The starting design was an antibody Fv that straddled a helix and its following loop on the target, a Streptococcus sobrinus protein containing the N-terminal domain of a propionate catabolism activator response regulator. Every structure and effect described here came from comparing computed models, not from measurement.

Target: MMPTVKVLGIAPYRELQQSMSEVSKQFPDIEIDTCLANLDSAKEIVKSVSPHQYDAILSRGGTADLIKDMINIPVIDVSISL

Starting design: VH: EVQLQQSGPELVKPGASVKMSCKASGYTFTNYAMHWNKQSHGKSLEWIGYILIAVDKIGYNHKFKGKATLTVDKSSSTAYMDVRTLTSEDSAVYYCGRQAIDDESYWGQGTTLTVSS VL: DVLMTQTPLSLPVSLGDQASISCRSSQTLQLDDGFIYLEWYLQKPGQSPKLLIYKVSNRASGVPDRFSGSGSGTDFTLKISRVEAEDLGVYYCFQNEYSPPTFGGGTKLEIK

In silico complex, binder last:
């Protein structure tokens, strides 16, 4: 049995946050904790993340670009996936 | 200015529980994690756990799981720690802290807990 | 749990001296080419700890440039180029690479 993948979803807008939650329901081996945050709020949240709490961060566009160099874990820009 | 104001000292008997508080001001409370640390007299610090408030996620040091319970009240920007089934080994100063992976670390003044029979 | 071993336990100095404090981890904190989550704190008597250095070598805001951190792998060092009276207290290293994050045992910087 594969271990659960733990993901932090930083959604700049509500529709994306909801989409991340729907993906989590479809894939039982992926846990996505979501929050609604953009730019400066996203930076503050990423600074507070324990380096070992999550395997990846999901975000979109400018928010993803802003945070990707702040932490060792990958930041995945979902704009490319859609 | 960022401030973390902790509740006052506690003197309690073994077997009781205590709930201490940490009132935050000067920043967006929900955007940061709140950490708790224990410092026994004359000893180093031990990390108890944290709450990542933006997503309501709690992480505990395995040594404190079942002993400490972390909660927050977002409307009052206050973090709480409940320590149960107290023994003399729980006597310590307890700090709340807004810790980050970068430059911004702020600690409360500490709450002294004394467990005495 | 990762053990953080500090040496010396007590470091007597004269004002103006250079001081050097060592911190060794029981496991490498350098897992890849990314950041190493190693911090240094100072706790003055009767006060809470204050962050001095984060990510091995970055000074926190308001920390004088006489403080410097270095190291990699398992070996880390905090240096104070010219000790001042306000620098006295207990220094702790702290790793946040592994859960649970852990502190060193402390090094007391004190006047000879």
């Amino acid at each position: 049995m594969m271990p659960t993948v733990k993901v932090l979803g930083i959604a700049p807008y509500r529709e994306l946050q909801q989409s991340m939650s729907e993906v989590s329901k479809q894939f039982p081996d992926i846990e996505i904790d979501t929050c609604l945050a953009n730019l400066d709020s996203a930076k503050e949240i990423v600074k507070s993340v324990s380096p070992h709490q999550y395997d990846a961060i999901l975000s979109r566009g400018g928010t993803a670009d802003l945070i990707k160099d702040m932490i060792n874990i990958p930041v995945i820009d979902v704009s490319i996936s859609l | 200015e960022v401030q973390l104001q902790q509740s006052g000292p506690e003197l309690v008997k073994p077997g009781a529980s205590v709930k201490m508080s940490c009132k935050a001001s000067g920043y967006t409370f929900t955007n940061y994690a709140m950490h708790w640390n224990k410092q026994s007299h004359g000893k180093s610090l031990e990390w108890i756990g944290y709450i990542l408030i933006a997503v309501d996620k709690i992480g505990y040091n395995h040594k404190f799981k079942g002993k400490a319970t972390l909660t927050v009240d977002k409307s009052s920007s206050t973090a709480y720690m409940d320590v149960r089934t107290l023994t003399s080994e729980d006597s310590a100063v307890y700090y709340c802290g807004r810790q980050a992976i970068d430059d911004e670390s702020y600690w409360g003044q500490g709450t002294t807990l004394t467990v005495s029979s | 749990d990762v053990l953080m071993t500090q040496t010396p336990l007590s470091l007597p100095v004269s004002l103006g001296d250079q001081a050097s404090i060592s911190c060794r981890s029981s496991q490498t904190l350098q897992l890849d080419d990314g950041f190493i989550y190693l911090e240094w704190y100072l706790q003055k008597p009767g006060q809470s700890p204050k962050l001095l250095i984060y990510k091995v070598s970055n000074r926190a805001s308001g920390v004088p440039d006489r403080f410097s951190g270095s190291g990699s792998g398992t070996d880390f060092t905090l240096k104070i180029s010219r000790v001042e009276a306000e620098d006295l207290g207990v220094y702790y290293c702290f790793q946040n690479e592994y859960s649970p994050p852990t502190f060193g045992g402390g090094t007391k910087l004190e006047i000879k």

Numbering runs sequentially along each chain; binder residues are labelled heavy or light, and all others are the target's. The heavy chain's first and third loops held the helix, from Ser41 to Ser48, while its second reached the strand at Asp33 to Cys35. The light chain covered the loops bearing Pro51 and Asn72.

The first mutant combined heavy Ala33→Thr, heavy Ile101→Asp and light Phe35→Tyr. The original residues made backbone hydrogen bonds to target Ser48, Lys47 and Asn72, respectively, and the latter two also touched Ile71. With these mutations, the binder was predicted to bind less avidly. The threonine added bonds to Ser48 and the tyrosine bonded to the Asp69 backbone, but the aspartate lost the Lys47 backbone bond, and both Ile71 contacts disappeared. Those losses probably outweighed the gains.

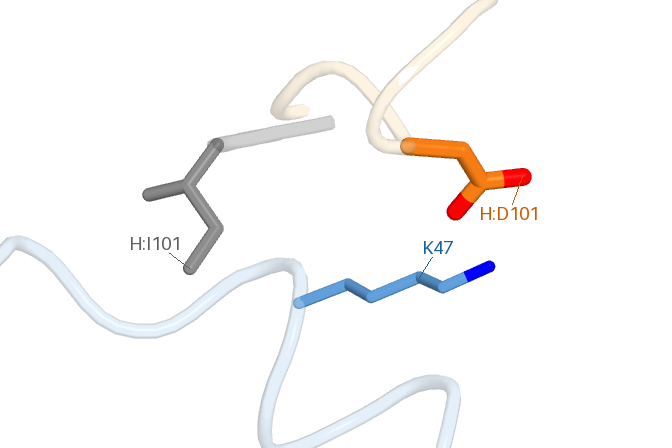
Heavy Ile101→Asp beside target Lys47, with the old binder overlaid on the new pose (old side chain gray, new orange, target blue). In every panel, a dashed line is a polar contact in that particular model; some don't hold up in repeat predictions, and the text doesn't count them.

Binding was next evaluated for light Phe35→Ala and light Tyr98→Pro, replacing a ring that lay against Ile71 and Asn72 and another that grazed His52. The pair hurt predicted binding badly, leaving no reliable pose. Lost aromatic packing or a loop distorted by proline could have been responsible.

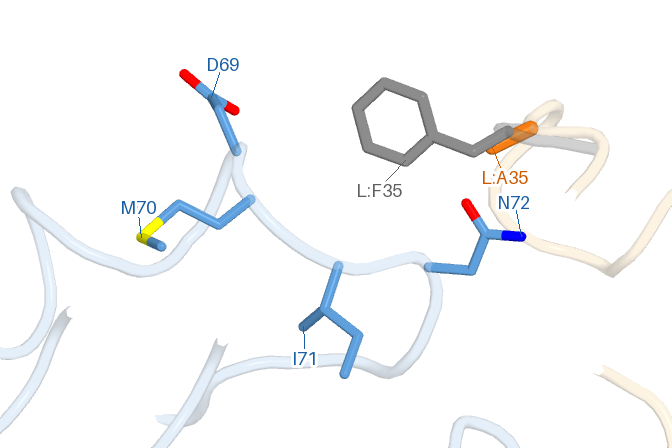
Light Phe35→Ala, overlaid on the earlier pose, with target Asp69 to Asn72.

Heavy Ala33→Gly and light Phe35→His altered the residues whose backbones bonded to Ser48 and Asn72. Set against the parent sequence, this mutant was about equal in predicted binding and was not kept. Both backbone bonds survived, and histidine retained the ring's packing while bonding to the Asp69 backbone. That gain may have offset bonds lost from heavy Asn31 to Ser41 and heavy Tyr32 to Glu44.

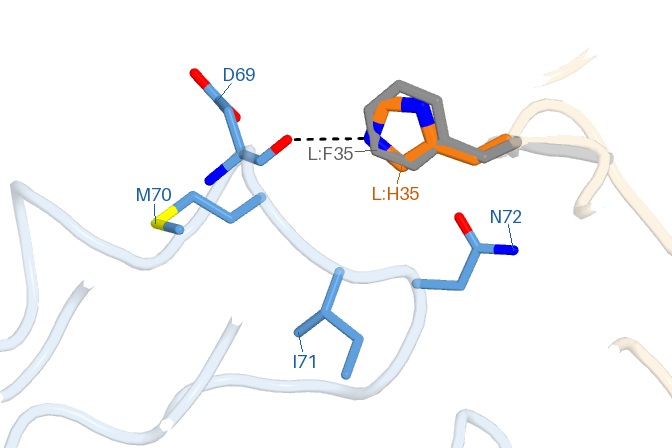
Light Phe35→His with target Asp69 to Asn72.

Heavy Ala100→Gln enlarged a residue resting on Lys47, while light Tyr98→Asn removed the ring near His52. The mutant was expected to lose much of its affinity. It could not be placed with confidence, so crowding by the glutamine was only a possibility.

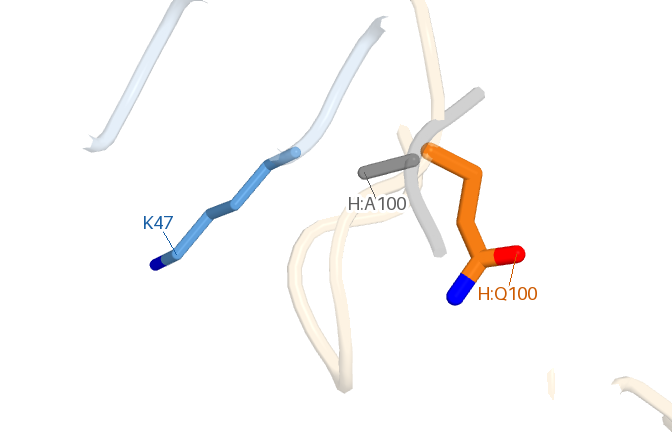
Heavy Ala100→Gln, overlaid on the earlier pose, with target Lys47.

Light Gly34→Ser, light Tyr37→Asp and light Asn96→Val came together. The tyrosine had lain against Pro51 and Asn72 and bonded to the latter's backbone; the glycine had skimmed Asn72, and the asparagine Ser50 to His52. In the prediction, this binder bound far less avidly and had no dependable pose. Aspartate could hardly replace tyrosine's reach and flat surface, making it a plausible cause.

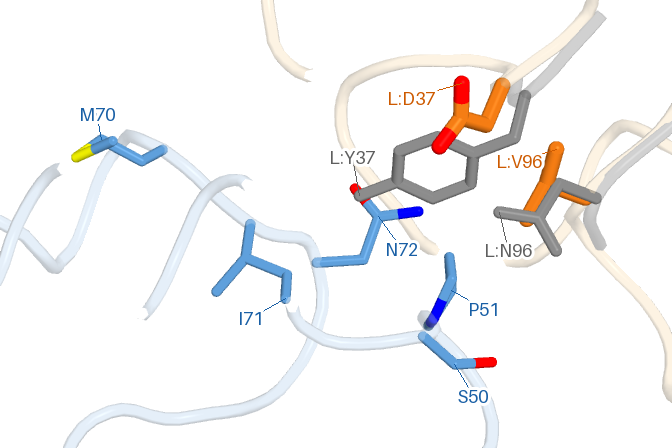
Light Tyr37→Asp and Asn96→Val, overlaid on the earlier pose, with target Ser50, Pro51 and Met70 to Asn72.

Another mutant carried heavy Thr28→Arg, heavy Tyr50→Leu and light Tyr98→Trp. Heavy Tyr50 had hydrogen-bonded to Gln53, whereas the threonine only brushed Glu44 and the light tyrosine His52. These changes greatly harmed computed binding and left the pose uncertain. Leucine lacked the hydroxyl for Gln53, though either bulkier replacement might also have interfered.

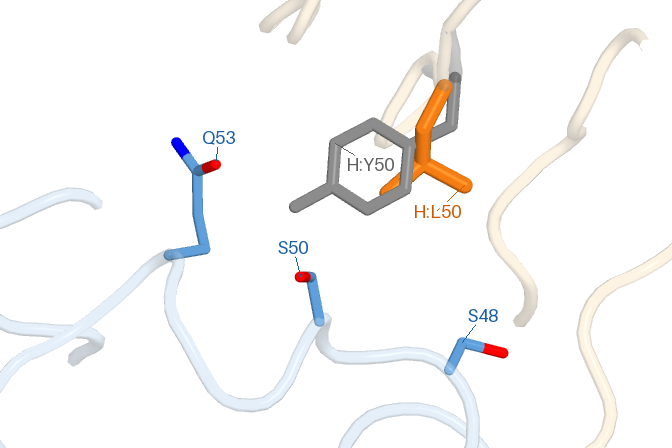
Heavy Tyr50→Leu, overlaid on the earlier pose, with target Ser48, Ser50 and Gln53.

Heavy Ala54→Met, light Phe35→Asn and light Glu97→Leu changed residues touching Ile45, the Ile71 and Asn72 pair, and, faintly, His52. Predicted binding was far inferior to that of the parent sequence. No trustworthy contacts emerged, but removing the ring at light 35 was again a suspect.

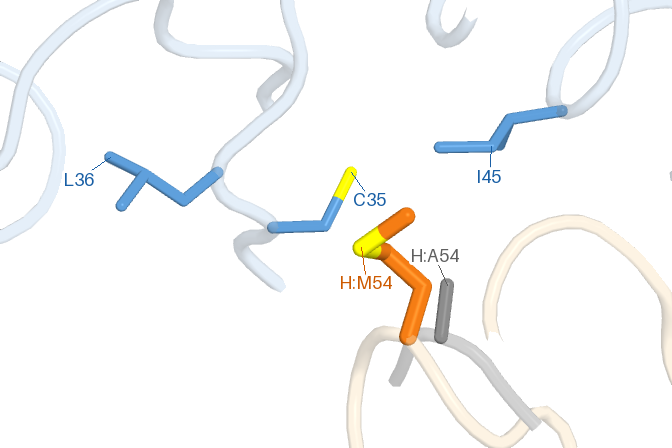
Heavy Ala54→Met with target Cys35, Leu36 and Ile45.

Heavy Val55→Tyr and heavy Ile101→Trp put large aromatics where valine had met the target strand and isoleucine had met Lys47 and Ile71. A large loss of affinity was predicted, with no convincing pose. One or both sites may have been too tight for a ring.

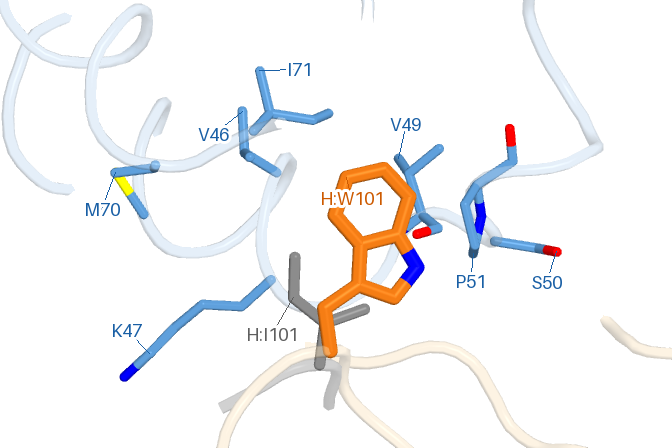
Heavy Ile101→Trp with target Val46, Lys47, Val49 to Pro51, Met70 and Ile71.

Heavy Gln99→Asn and light Asn96→Asp modified residues that scarcely reached Ser48 and the stretch from Ser50 to His52, respectively. With this pair, the binder was predicted to bind more avidly, and it became the parent sequence. Light Asp96 now hydrogen-bonded to Ser50 and His52, both suitable donors for a carboxylate, while heavy Asn99 remained marginal. New packing appeared on Leu8, His52 and Tyr54, although heavy Ala100 left Lys47 and heavy Ile101 left Ile71. The new bonds offered a likely explanation, but neither mutation was tested alone.

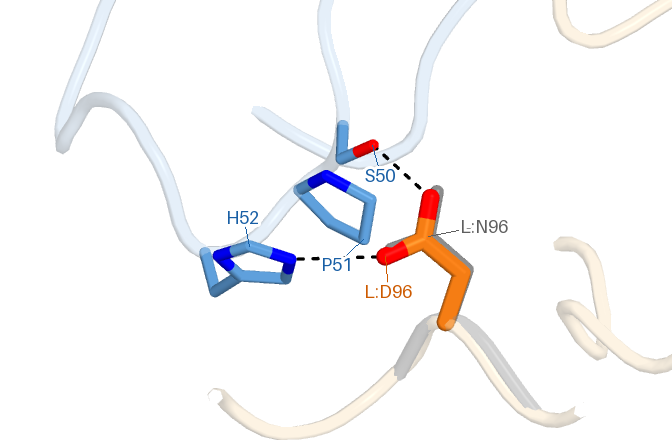
Light Asn96→Asp with target Ser50, Pro51 and His52.

Binding was then evaluated for light Phe35→His with light Ser99→Asn. The phenylalanine now lay against Met70 and Asn72, and the serine against His52. Predicted binding suffered severely. Histidine kept Asn72 but lost Met70, asparagine still touched His52, and heavy Asn31 lost several contacts with the helix. Since histidine had been tolerated earlier, its partner mutation or the changed background may have mattered.

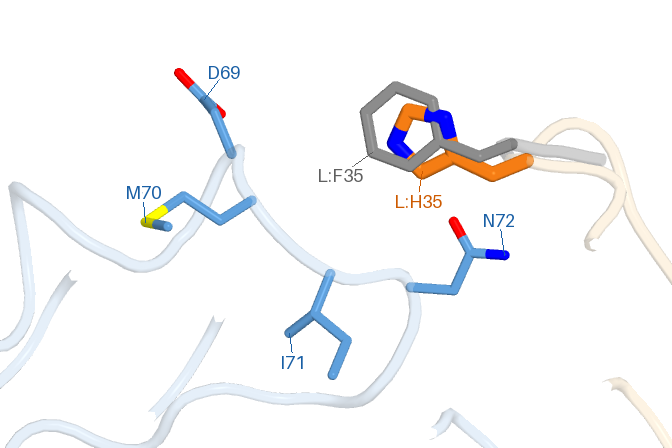
Light Phe35→His beside target Asp69 to Asn72.

Light Phe35→His was also paired with heavy Leu52→Ile, where the leucine had rested on Val49 and Tyr54. Compared with the parent sequence, modelled binding was much poorer. There was no credible pose to explain so large an effect from such modest changes.

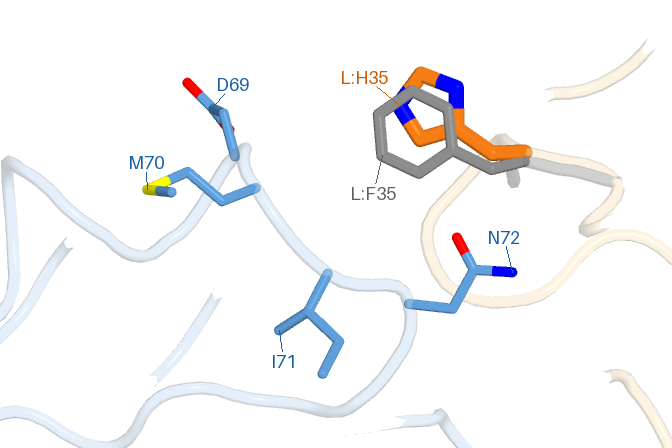
Light Phe35→His, overlaid on the earlier pose, with target Asp69 to Asn72.

Heavy Tyr32→Asn and heavy Tyr50→Ile removed rings lying against Glu44 and Gln53. This mutant was expected to lose affinity. Asparagine preserved a hydrogen bond to Glu44 without the packing, and isoleucine hardly reached Gln53. Heavy Asn31 also lost bonds to the helix, and a new salt bridge from heavy Lys57 to target Glu31 apparently could not compensate.

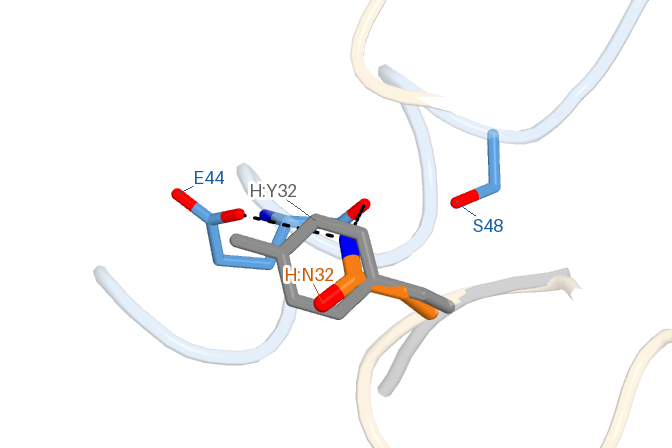
Heavy Tyr32→Asn with target Glu44 and Ser48.

Light Asp96→Phe and light Tyr98→Ile replaced the carboxylate bonded to Ser50 and His52, and the ring grazing His52. With them, the binder was predicted to bind far less avidly. The pose shifted: phenylalanine settled on Pro51, isoleucine made no lasting contact, and the second heavy loop lost packing. The lost hydrogen bonds had probably helped hold the Fv in register.

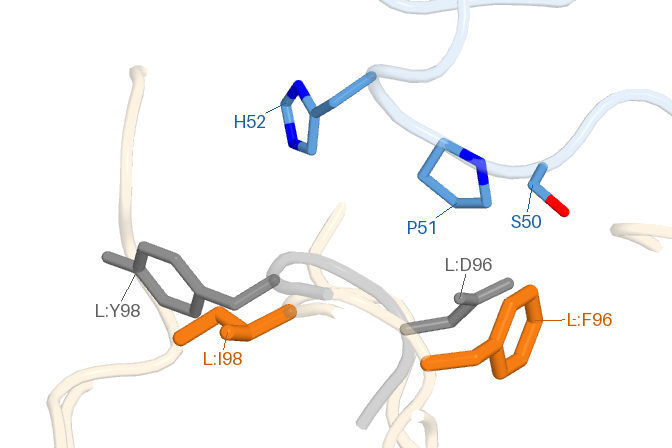
Light Asp96→Phe and Tyr98→Ile with target Ser50, Pro51 and His52.

Heavy Ala54→Ile enlarged a residue touching Cys35 and Ile45, and light Asp33→Pro changed one without persistent target contact. Together they helped predicted binding and were carried forward. Isoleucine met the same hydrophobic pair, perhaps filling the space better. Proline stayed off the target but may have shaped its loop, where light Phe35 gained contact with Asp69.

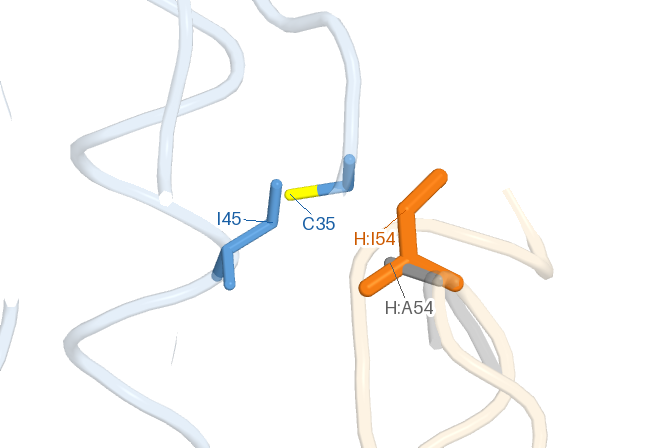
Heavy Ala54→Ile with target Cys35 and Ile45.

Heavy Ile54→Ala then reversed the change over Cys35 and Ile45, alongside light Asp32→Ser, which lay clear of the target. Predicted binding was indistinguishable from that of the parent sequence, which was retained. Alanine lost Cys35, but heavy Asn31 regained a backbone bond to Ile45 and heavy Val55 returned to Thr34. Isoleucine therefore seemed dispensable, and the proline may have contributed to the preceding gain.

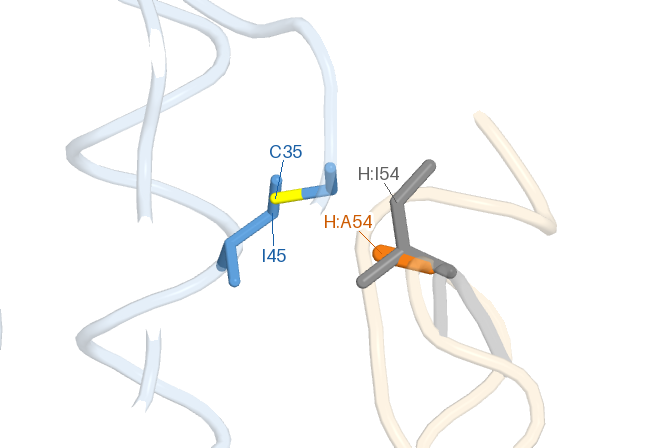
Heavy Ile54→Ala with target Cys35 and Ile45.

Heavy Ala33→Gly, heavy Met34→Leu and heavy Leu52→Ile were tried together. The alanine's backbone had bonded to Ser48, the methionine had no stable contact, and the leucine had touched Val49 and Tyr54. The mutant was predicted to gain affinity and became the parent sequence. Glycine kept its bond, heavy Leu34 stayed off the target, and heavy Ile52 met Gln53 and Tyr54. Heavy Asn99 now bonded to Ser50 and the Ser48 backbone, and heavy Ile101 recovered Ile71, suggesting that the loops had settled more closely. The glycine and isoleucine had each appeared before in mutants that brought no gain, so context probably mattered.

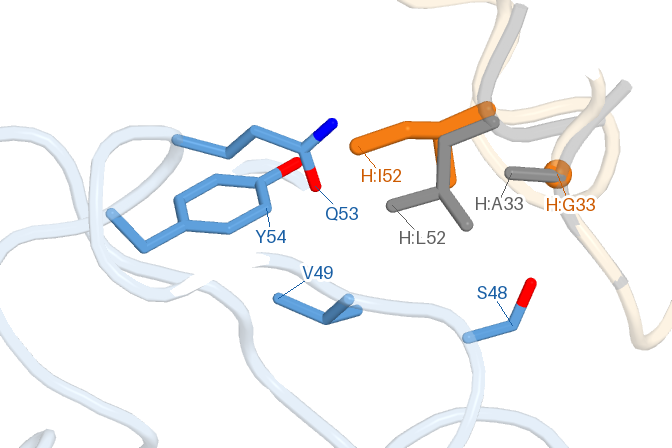
Heavy Leu52→Ile and Ala33→Gly with target Ser48, Val49, Gln53 and Tyr54.

Light Gly34→Glu and light Phe35→Tyr changed a glycine skimming Asn72 and the ring spanning Met70 to Asn72. With both, the binder was expected to bind much less avidly. Glutamate found no consistent partner, and tyrosine bonded to the Asp69 backbone but gave up Met70 and the backbone bond to Asn72. New heavy chain contacts with His52 and Lys47 apparently did not compensate. The loop may have needed glycine's conformational freedom.

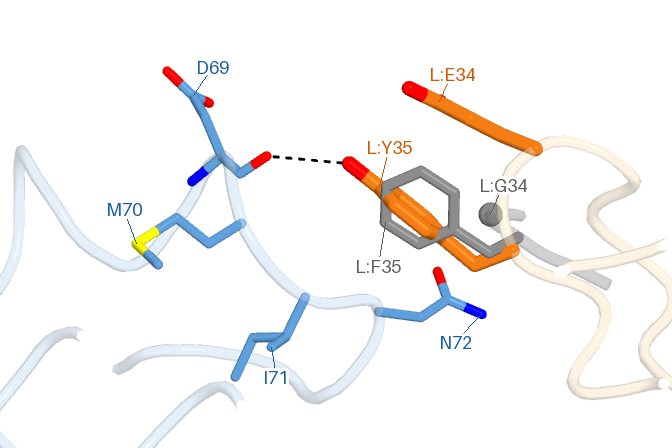
Light Phe35→Tyr and Gly34→Glu with target Asp69 to Asn72.

The best design overall carried heavy Ala33→Gly, Met34→Leu, Leu52→Ile, Ala54→Ile and Gln99→Asn, with light Asp33→Pro and Asn96→Asp. Its interface was modelled with confidence, and its predicted binding far exceeded that of the starting design.

Final design: VH: EVQLQQSGPELVKPGASVKMSCKASGYTFTNYGLHWNKQSHGKSLEWIGYIIIIVDKIGYNHKFKGKATLTVDKSSSTAYMDVRTLTSEDSAVYYCGRNAIDDESYWGQGTTLTVSS VL: DVLMTQTPLSLPVSLGDQASISCRSSQTLQLDPGFIYLEWYLQKPGQSPKLLIYKVSNRASGVPDRFSGSGSGTDFTLKISRVEAEDLGVYYCFQDEYSPPTFGGGTKLEIK

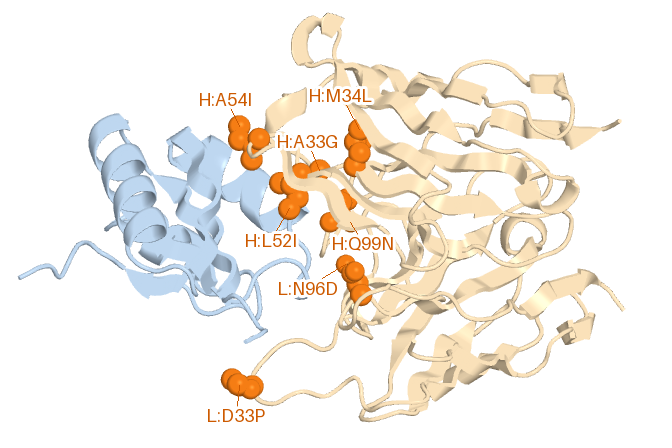
The final complex, with the target pale blue, the binder pale orange and side chains differing from the start as orange spheres.

The predictions favored a binder that met the target's Ser48, Ser50 and His52 with compact hydrogen-bonding groups: the backbone of a small residue at heavy 33, asparagine at heavy 99 and aspartate at light 96. Along the helix, heavy Asn31 and heavy Tyr32 bonded to Glu44, while Lys47 took a backbone bond from heavy Ile101 and a salt bridge from heavy Glu104. Modest aliphatic residues at heavy 52, 54 and 55 suited the surface around target Tyr54, Ile45 and Cys35, with heavy Lys57 pairing with target Asp33. Rings were favored on the flanks, with heavy Tyr50 on Gln53, light Phe35 on Met70 to Asn72, and light Tyr37 on Pro51 and Asn72.

The predictions disfavored mutants that stripped those rings, put charge or great bulk at heavy 101, made light 96 hydrophobic, or replaced light Gly34 or light Tyr98. Extra hydrogen bonds did not appear to repay lost packing and backbone pairing. Because every mutant carried several mutations, these preferences were firmer for combinations than for any single residue.